Scientist: The target is a bacterial cupin type-2 domain-containing protein: MTNSLIRNLFQLIPSSLPHEVFETLAETSTIKIERIISKGHHSPENFWYDQEQTEWVLLLKGQAHLEFEQGIIELNPGDYLTIAAHQKHRVAWTTPEQETLWLVVFYDEGYQLKAGQI

The starting binder is a nanobody: QVQLQESGGGLVQPGGSLRLSCAASGFDSSKYQMSWVRQAPGEGREWVSSINSEQDRPWYADSVKGRFTIARDNVKNTLYLLMDSLKSDDTAVYYCAKNDKGRSPDGPGYWGQGTQVTVSS

Co-folded model of the target and the binder:
């Protein structure tokens, strides 16, 4: 066993986080897997993400609030959700008390015209 | 390679107008959310406006709402910021940004070198 085969999402966390840290873990032309590290960081007032890819989000550690147009949800460790393409969202809050670790998968959801849907 | 090049800044009097341009290359800007951000001397970056992918729906910071208009020309792959009723508080370097989630400061070509807007009498 070598270190090049195994990586751990709870390791190699910077001691100083003036900004969120984004680390690409794997990527193809259609899929991107990232670890995100936050500590008290949040989206600016009225800033929204509205992106083409579907986003699957898992919170591994810490605590966060995601805001959607319909309201705010709280995420605790082990919580996950899927954010559809173009669904507006923002990070309203992340706890300043410890690191928040996110695992995120961006992917194209087979967004091809399906014959049976018309 | 992703590249963004801002232009159109300058010196204007209060109440004046400018149009900023952001030429995009290396990617199709219509596929991405694009933003304008600004940075005044000694300040952090302030988000100004965004336009979403494909639908071209804009939204604005409260400080510029009703005075600024973001637009995109998908044929020229160019983002614009039309600024009217300029105030001294609008003095800043203006950057356009490709919005990959949360990554405004450290990606290759995620924003350009900026264009200076100075509003003074």
């Amino acid at each position: 066993m070598t270190n090049s085969l195994i990586r751990n999402l709870f390791q190699l966390i910077p001691s100083s986080l003036p900004h969120e840290v984004f680390e690409t873990l794997a990527e193809t032309s259609t899929i991107k897997i990232e670890r995100i590290i936050s500590k008290g960081h949040h989206s600016p007032e009225n800033f929204w993400y509205d992106q083409e890819q579907t986003e699957w989000v898992l919170l591994l550690k810490g605590q966060a609030h995601l805001e959607f147009e319909q309201g705010i949800i709280e995420l605790n460790p082990g919580d996950y959700l899927t954010i559809a393409a173009h669904q507006k969202h923002r990070v309203a809050w992340t706890t300043p008390e410890q690191e928040t670790l996110w695992l995120v998968v961006f992917y194209d959801e087979g967004y091809q015209l399906k014959a049976g849907q018309i | 390679q992703v590249q963004l090049q801002e232009s159109g800044g300058g010196l204007v009097q209060p109440g004046g107008s400018l149009r900023l341009s952001c030429a995009a290359s290396g990617f199709d800007s219509s596929k991405y959310q694009m933003s304008w951000v600004r940075q005044a001397p000694g300040e952090g970056r302030e988000w100004v406006s965004s336009i979403n992918s494909e639908q071209d729906r804009p939204w604005y910071a409260d400080s510029v709402k009703g005075r600024f208009t973001i637009a995109r020309d998908n044929v020229k792959n160019t983002l614009y910021l039309l600024m009217d009723s300029l105030k001294s508080d609008d003095t800043a370097v203006y950057y356009c940004a490709k919005n990959d989630k949360g990554r405004s400061p450290d990606g290759p070509g995620y924003w350009g070198q900026g264009t200076q807007v100075t509003v003074s009498s």

Numbering is sequential along each chain, with no antibody scheme. How does the binder sit?

Colleague: All structures and binding outcomes here are computed, not measured. The binder's Gln33 in CDR1 and Asn52, Arg57 and Trp59 in CDR2 gather around target Asp50. Framework residues Trp47 and Asp62 meet the same target loop at Asn46, while CDR3 reaches target Tyr49 and the strand residues Phe22, Glu34 and Phe106.

Scientist: Each round is compared with the reference, the best design so far. Take Trp59Ser/Arg103His. Trp59 rests on target Trp48, Asp50 and Lys88, while Arg103 meets Phe22 and salt-bridges Glu34. What is your verdict?

Colleague: Neutral; predicted binding is about flat, so the reference stays. Ser59 only grazes target Asn46, but His103 keeps Phe22 and hydrogen-bonds to Glu34. New framework contacts with target Pro44 and Asn46 may offset the lost packing.

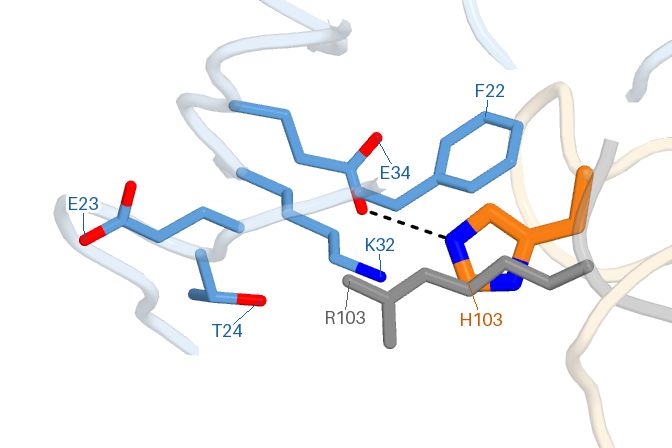
Arg103His near target Phe22 and Glu34, with the old side chain gray, the new one orange and target residues blue. Here and below, any dashes link polar atoms that lie close in one sampled model; the text goes by what most predictions agree on, which may be fewer bonds.

Scientist: Ser53Glu/Trp59Phe changes that tryptophan and a serine that brushes target Asp50, Gln51, Glu52 and His86. Does it enhance binding?

Colleague: No, it reduces predicted binding, and no reliable pose emerges. Glutamate might be repelled by the two acidic neighbours, but neither mutation is tested alone.

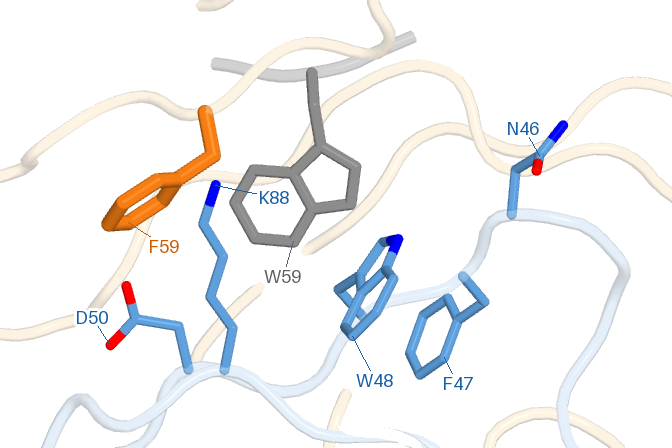
Trp59Phe beside target Trp48, Asp50 and Lys88.

Scientist: Binder Gln33 hydrogen-bonds to the backbone of target Trp48 and Asp50, and binder Asn52 bonds to Asp50 too. Is Gln33Thr/Asn52Ile likely to reinforce the interaction?

Colleague: No, it is predicted to undermine it. The placement is uncertain, though threonine may be too short to reach that backbone, and isoleucine's side chain cannot hydrogen-bond.

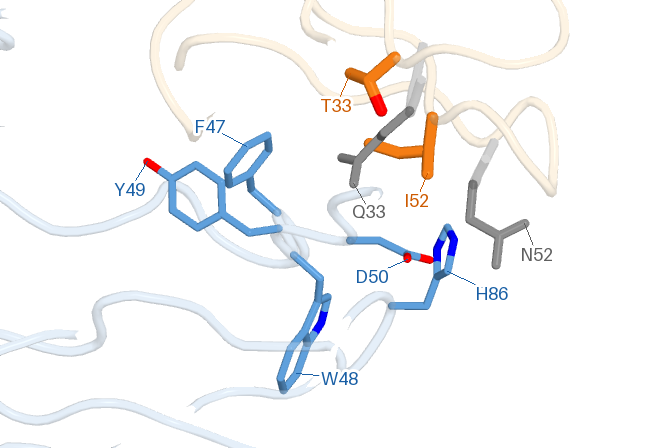
Gln33Thr/Asn52Ile with target Trp48, Tyr49 and Asp50.

Scientist: Trp59Phe/Gly102Phe alters the ring against target Trp48 and a glycine whose backbone bonds to target Tyr49. Does it strengthen or weaken the complex?

Colleague: It weakens the modelled complex, leaving no dependable pose. A bulky ring at 102 could crowd CDR3, although the smaller ring at 59 may contribute.

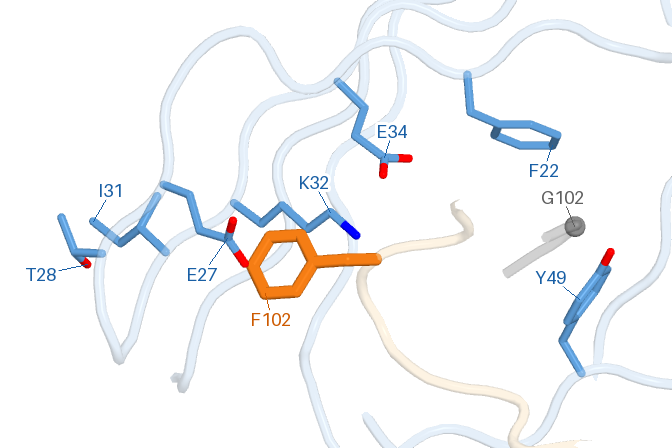
Gly102Phe laid onto the earlier design's pose, near target Phe22, Glu34 and Tyr49.

Scientist: Ser53Arg changes only the serine at the edge of target Asp50 and Glu52. Is it worse than the reference?

Colleague: Yes, it is predicted to be worse, with no clear binding position. Both charges have now appeared here in poorer variants, so size may matter more than charge.

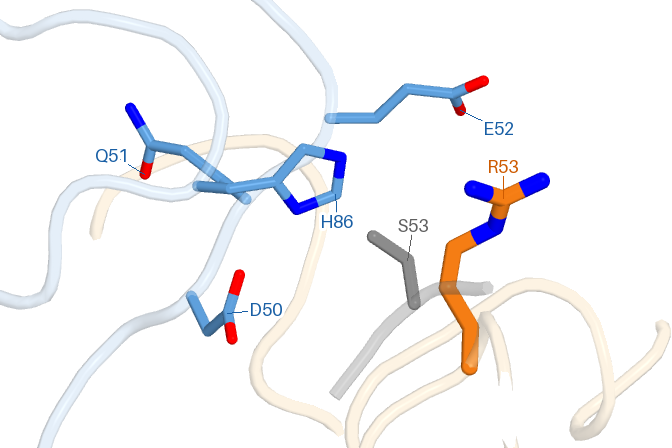
Ser53Arg near target Asp50, Glu52 and His86.

Scientist: What is your verdict on Gln33Met/Gly102Leu? Both old residues hydrogen-bond to the target's Trp48 to Asp50 stretch.

Colleague: Unfavourable; computed binding goes down and the pose is unresolved. Methionine lacks glutamine's amide, and leucine restricts the backbone more than glycine; either could be responsible.

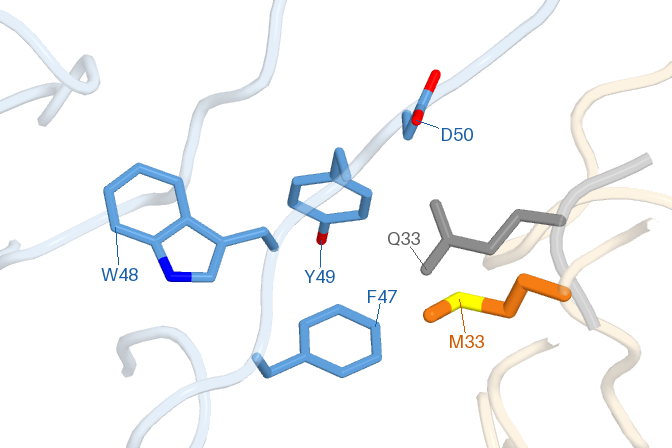
Gln33Met beside target Trp48, Tyr49 and Asp50.

Scientist: Binder Lys101 lies against target Phe106. Does Lys101Arg enhance binding?

Colleague: No, predicted binding is essentially unaltered, and the start remains the reference. Arg101 keeps target Phe106, salt-bridges Glu27 and bonds to Gln53. Its closeness to positively charged target Lys32, and the loss of binder Arg57's salt bridge, may cancel those gains.

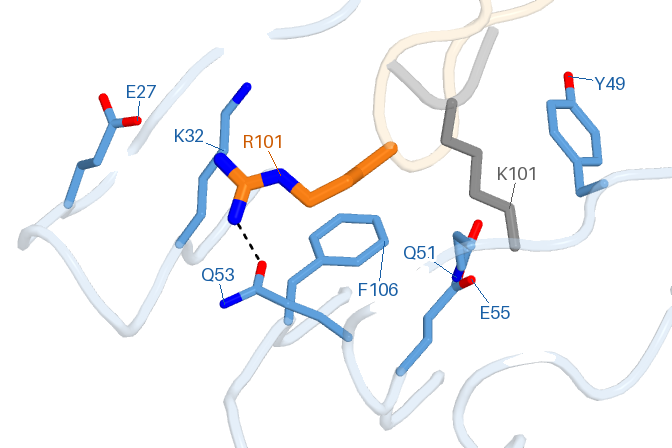
Lys101Arg among target Glu27, Lys32, Gln53 and Phe106.

Scientist: Gln55Gly/Lys101His replaces the same lysine and a glutamine with no lasting target contact. Is the interaction likely to be reinforced?

Colleague: Yes, greatly so in the prediction, and this becomes the reference. The pose shifts: His101 sits on target Phe22, hydrogen-bonds to Glu34 and bonds through its backbone to Tyr49. Binder Tyr60 and Asn99 gain backbone bonds, though Asn52 and Arg57 lose polar links to target Asp50. Histidine's polar ring plausibly suits an aromatic and acidic patch, but Gly55 might help by relaxing CDR2.

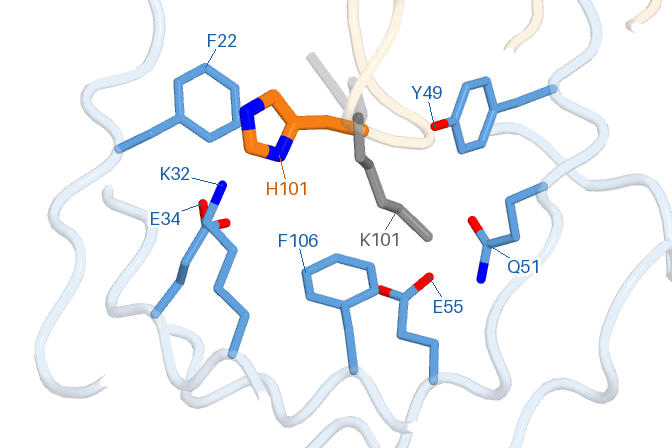
Lys101His with target Phe22, Glu34 and Tyr49.

Scientist: Does His101Ser, removing that ring from target Phe22 and Glu34, strengthen or weaken the complex?

Colleague: It is expected to weaken it. Ser101 meets target Phe106 instead, and the backbone bonds to target Tyr49 move along CDR3. Since Gly55 is still present, this suggests the histidine itself matters.

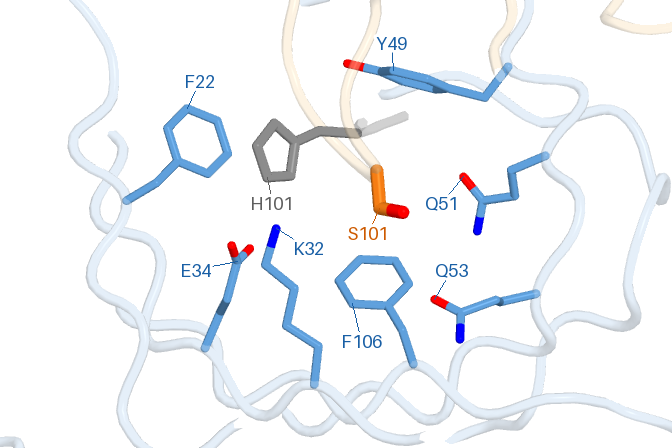
His101Ser near target Phe22, Glu34 and Phe106.

Scientist: Binder Arg103 now nestles against target Glu20, Phe22, Ile36, Val91 and Trp102, while binder Pro108 skims His19, Glu20 and Phe22. Is Arg103Lys/Pro108Ala worse than the reference?

Colleague: Yes, predicted binding is worse. Lys103 retains target Ile36, Val91 and Trp102 and salt-bridges Glu55, but no longer packs against Glu20 or Phe22. Binder Asn99 and Asp100 lose their bonds to target Tyr49. Arginine's broad tip may fit better, though Ala108 could share the blame.

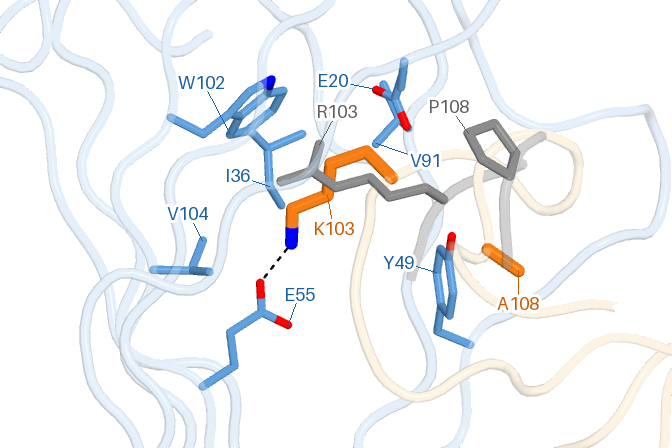
Arg103Lys/Pro108Ala with target Glu20, Glu55, Val91 and Trp102.

Scientist: What verdict would you give Pro108Leu alone, at that light contact near target Phe22?

Colleague: Favourable; predicted binding goes up, and it joins the reference. Leu108 has no persistent target contact, yet binder Asn52 and Arg57 regain their links to target Asp50, and Arg57 bonds to the backbone of target His86. The effect seems indirect, perhaps through releasing proline's constraint on CDR3.

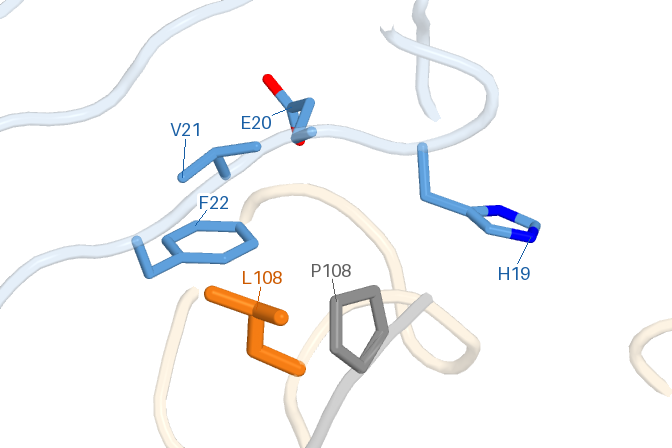
Pro108Leu near target His19, Glu20 and Phe22.

Scientist: Binder Gly102 now lightly contacts target residues including Tyr49, His89 and Val91, and binder Ser104 grazes Glu20. Does Gly102Leu/Ser104His enhance binding?

Colleague: No, it sharply reduces computed binding. Leu102 only brushes target Phe47 and Tyr49, His104 leans on target His42, and binder Asn52 loses Asp50. There may be little room at 102, but the pair doesn't isolate that.

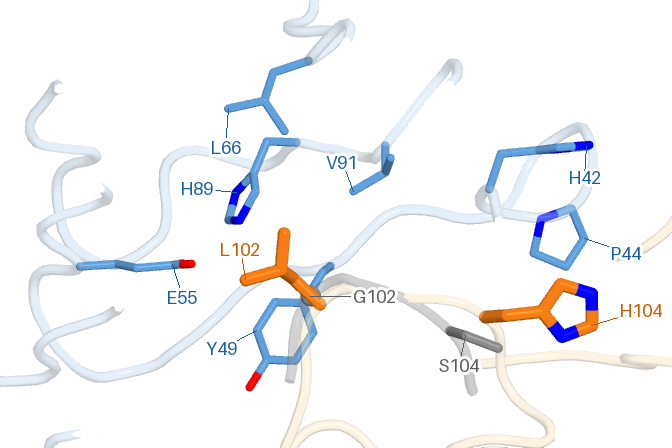
Gly102Leu/Ser104His among target His42, Tyr49, His89 and Val91.

Scientist: Binder Asp100 just reaches target Tyr49 and Phe106, while His101 holds Phe22 and Glu34. Is Asp100Val/His101Met likely to reinforce the interaction?

Colleague: No, it is predicted to undermine it severely, with no trustworthy pose. Methionine cannot reproduce histidine's bond to target Glu34, and valine may distort the loop.

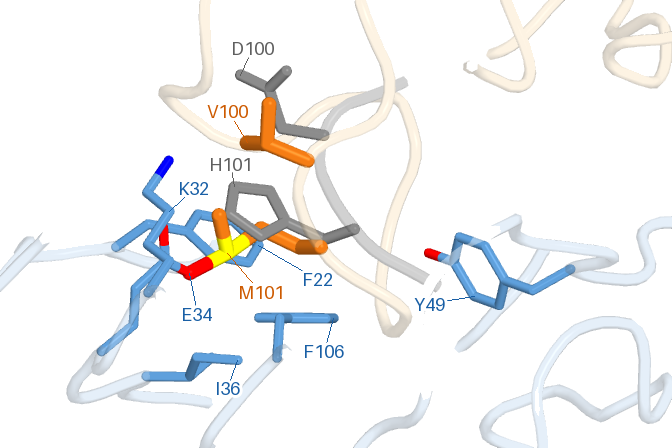
Asp100Val/His101Met near target Phe22, Glu34, Tyr49 and Phe106.

Scientist: Gly102Glu/Leu108Ile changes the glycine near target Tyr49 and the leucine without a steady partner. Does it strengthen or weaken the complex?

Colleague: It greatly weakens the predicted complex, and the binder's position is uncertain. Every replacement of Gly102 so far belongs to a poorer variant, which points to the glycine, although always alongside another mutation.

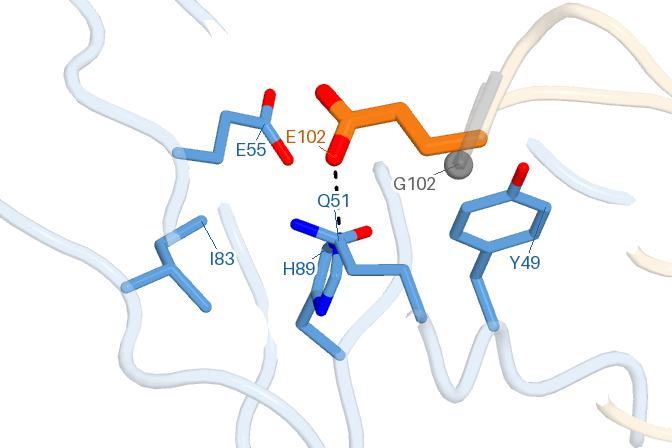
Gly102Glu with target Tyr49, Glu55 and His89.

Scientist: Binder Glu54 sits near the like-charged target Glu52, and binder Pro105 rests on target Pro44 and Phe47. Is Glu54Lys/Pro105Ile worse than the reference?

Colleague: No, it is predicted to bind better and becomes the reference. Lys54 finds no stable partner and Ile105 only skims target Pro44, but binder Ser104 and Asp106 gain hydrogen bonds to target Glu20 and His19, respectively. Relieved repulsion, a freer CDR3, or both could explain it.

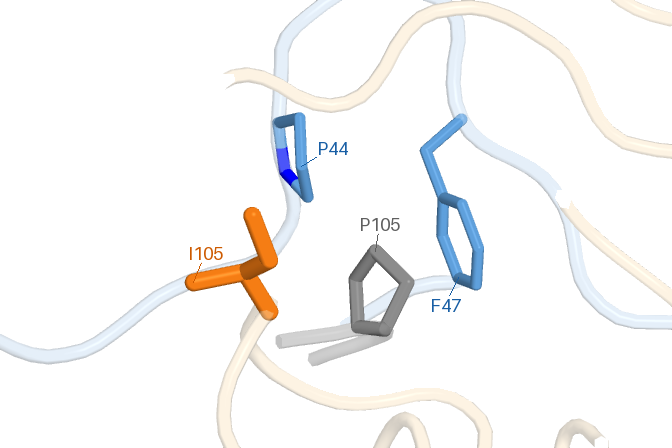
Pro105Ile beside target Pro44 and Phe47.

Scientist: Binder Ser50 makes glancing contact with target Phe47. Your verdict on Ser50Gly?

Colleague: Unfavourable; expected binding goes down. Gly50 has no consistent target contact, but so small a loss doesn't really explain the result.

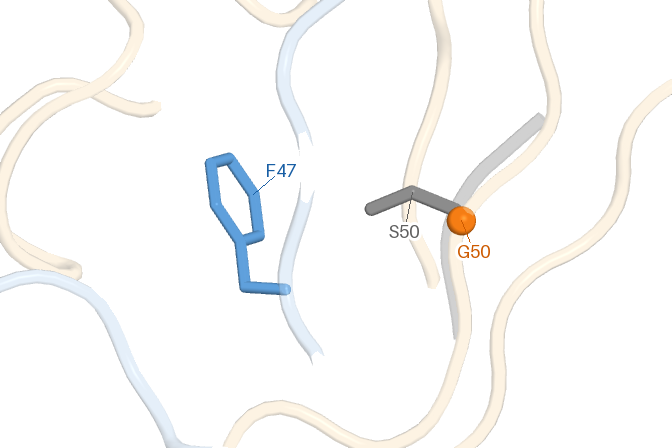
Ser50Gly next to target Phe47.

Scientist: Binder Gln33 still bonds to the target backbone and lies on Tyr49; His101 touches target Phe22, Glu34 and Phe106. Does Gln33Ser/His101Lys enhance binding?

Colleague: No, predicted binding falls steeply, without a credible pose. Serine probably lacks glutamine's reach, and lysine gives up the ring, so two anchors may be lost together.

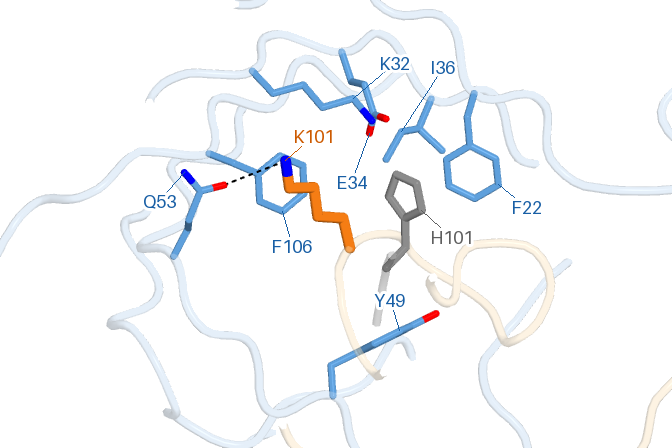
His101Lys among target Phe22, Glu34 and Phe106.

Scientist: Binder Asp106 lies against target His19 and Glu20, hydrogen-bonding to His19 and the Glu20 backbone. Is Asp106Ser likely to reinforce the interaction?

Colleague: No, the modelled interaction is undermined. Ser106 still touches target His19 and bonds to the Glu20 backbone, but the His19 hydrogen bond disappears, and binder His101 leaves target Phe106. Aspartate's carboxylate may be needed to hold both partners.

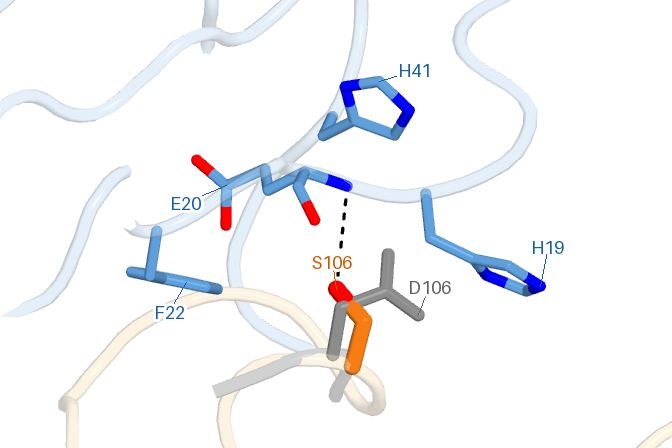
Asp106Ser beside target His19 and Glu20.

Scientist: His101Arg/Arg103Ile replaces the histidine bonded to target Glu34 and an arginine that now salt-bridges target Glu55 while lying against Phe22, Val91 and Trp102. Does it strengthen or weaken the complex?

Colleague: It weakens it greatly in the prediction. Arg101 salt-bridges target Glu34 but approaches Lys32, and Ile103 contacts target Ile36, Val57, Trp102 and Val104. The Glu55 bridge is gone, as are binder Asn52's and Arg57's links to target Asp50. The new contacts apparently cannot repay those losses.

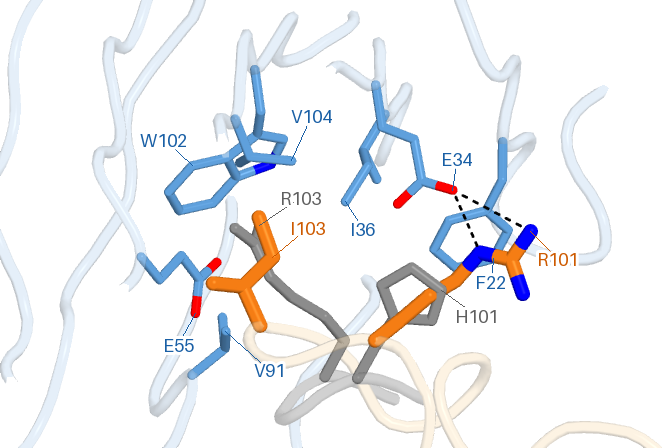
His101Arg/Arg103Ile with target Glu34, Ile36, Glu55 and Trp102.

Scientist: Which design ranks best overall?

Colleague: The one carrying Glu54Lys/Gln55Gly/Lys101His/Pro105Ile/Pro108Leu. It is predicted to bind far better than the start, with a confidently modelled interface.

Its sequence is: QVQLQESGGGLVQPGGSLRLSCAASGFDSSKYQMSWVRQAPGEGREWVSSINSKGDRPWYADSVKGRFTIARDNVKNTLYLLMDSLKSDDTAVYYCAKNDHGRSIDGLGYWGQGTQVTVSS

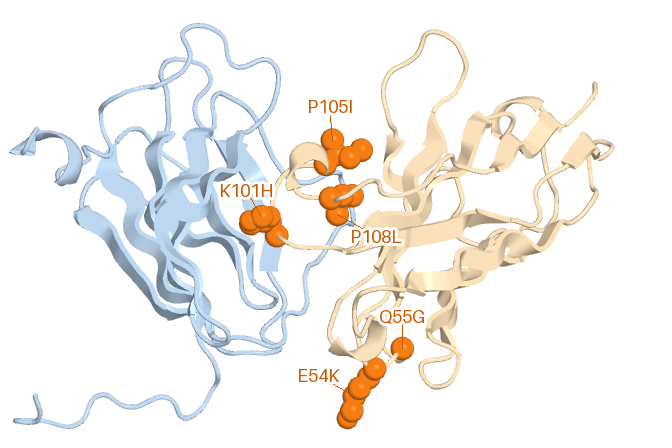
The whole final complex, with the target pale blue, the binder pale orange and side chains that differ from the start as orange spheres.

Scientist: So what does this target want from a binder?

Colleague: The predictions favor a polar grip on the target loop around Asp50, supplied by binder Gln33, Asn52 and Arg57 and flanked by the aromatic Trp47 and Trp59. In CDR3, they favor backbone bonds to target Tyr49, histidine at 101 for target Phe22 and Glu34, and aspartate at 106 for target His19 and Glu20. Arginine at 103 combines hydrophobic packing with a salt bridge to target Glu55.

They lean toward keeping serine at binder positions 50 and 53 and, on evidence from paired mutations, avoiding a side chain at 102 or loss of the amide at 33. Leucine is preferred to proline at 108, while dropping the acid at 54 and the proline at 105 is supported only as a pair.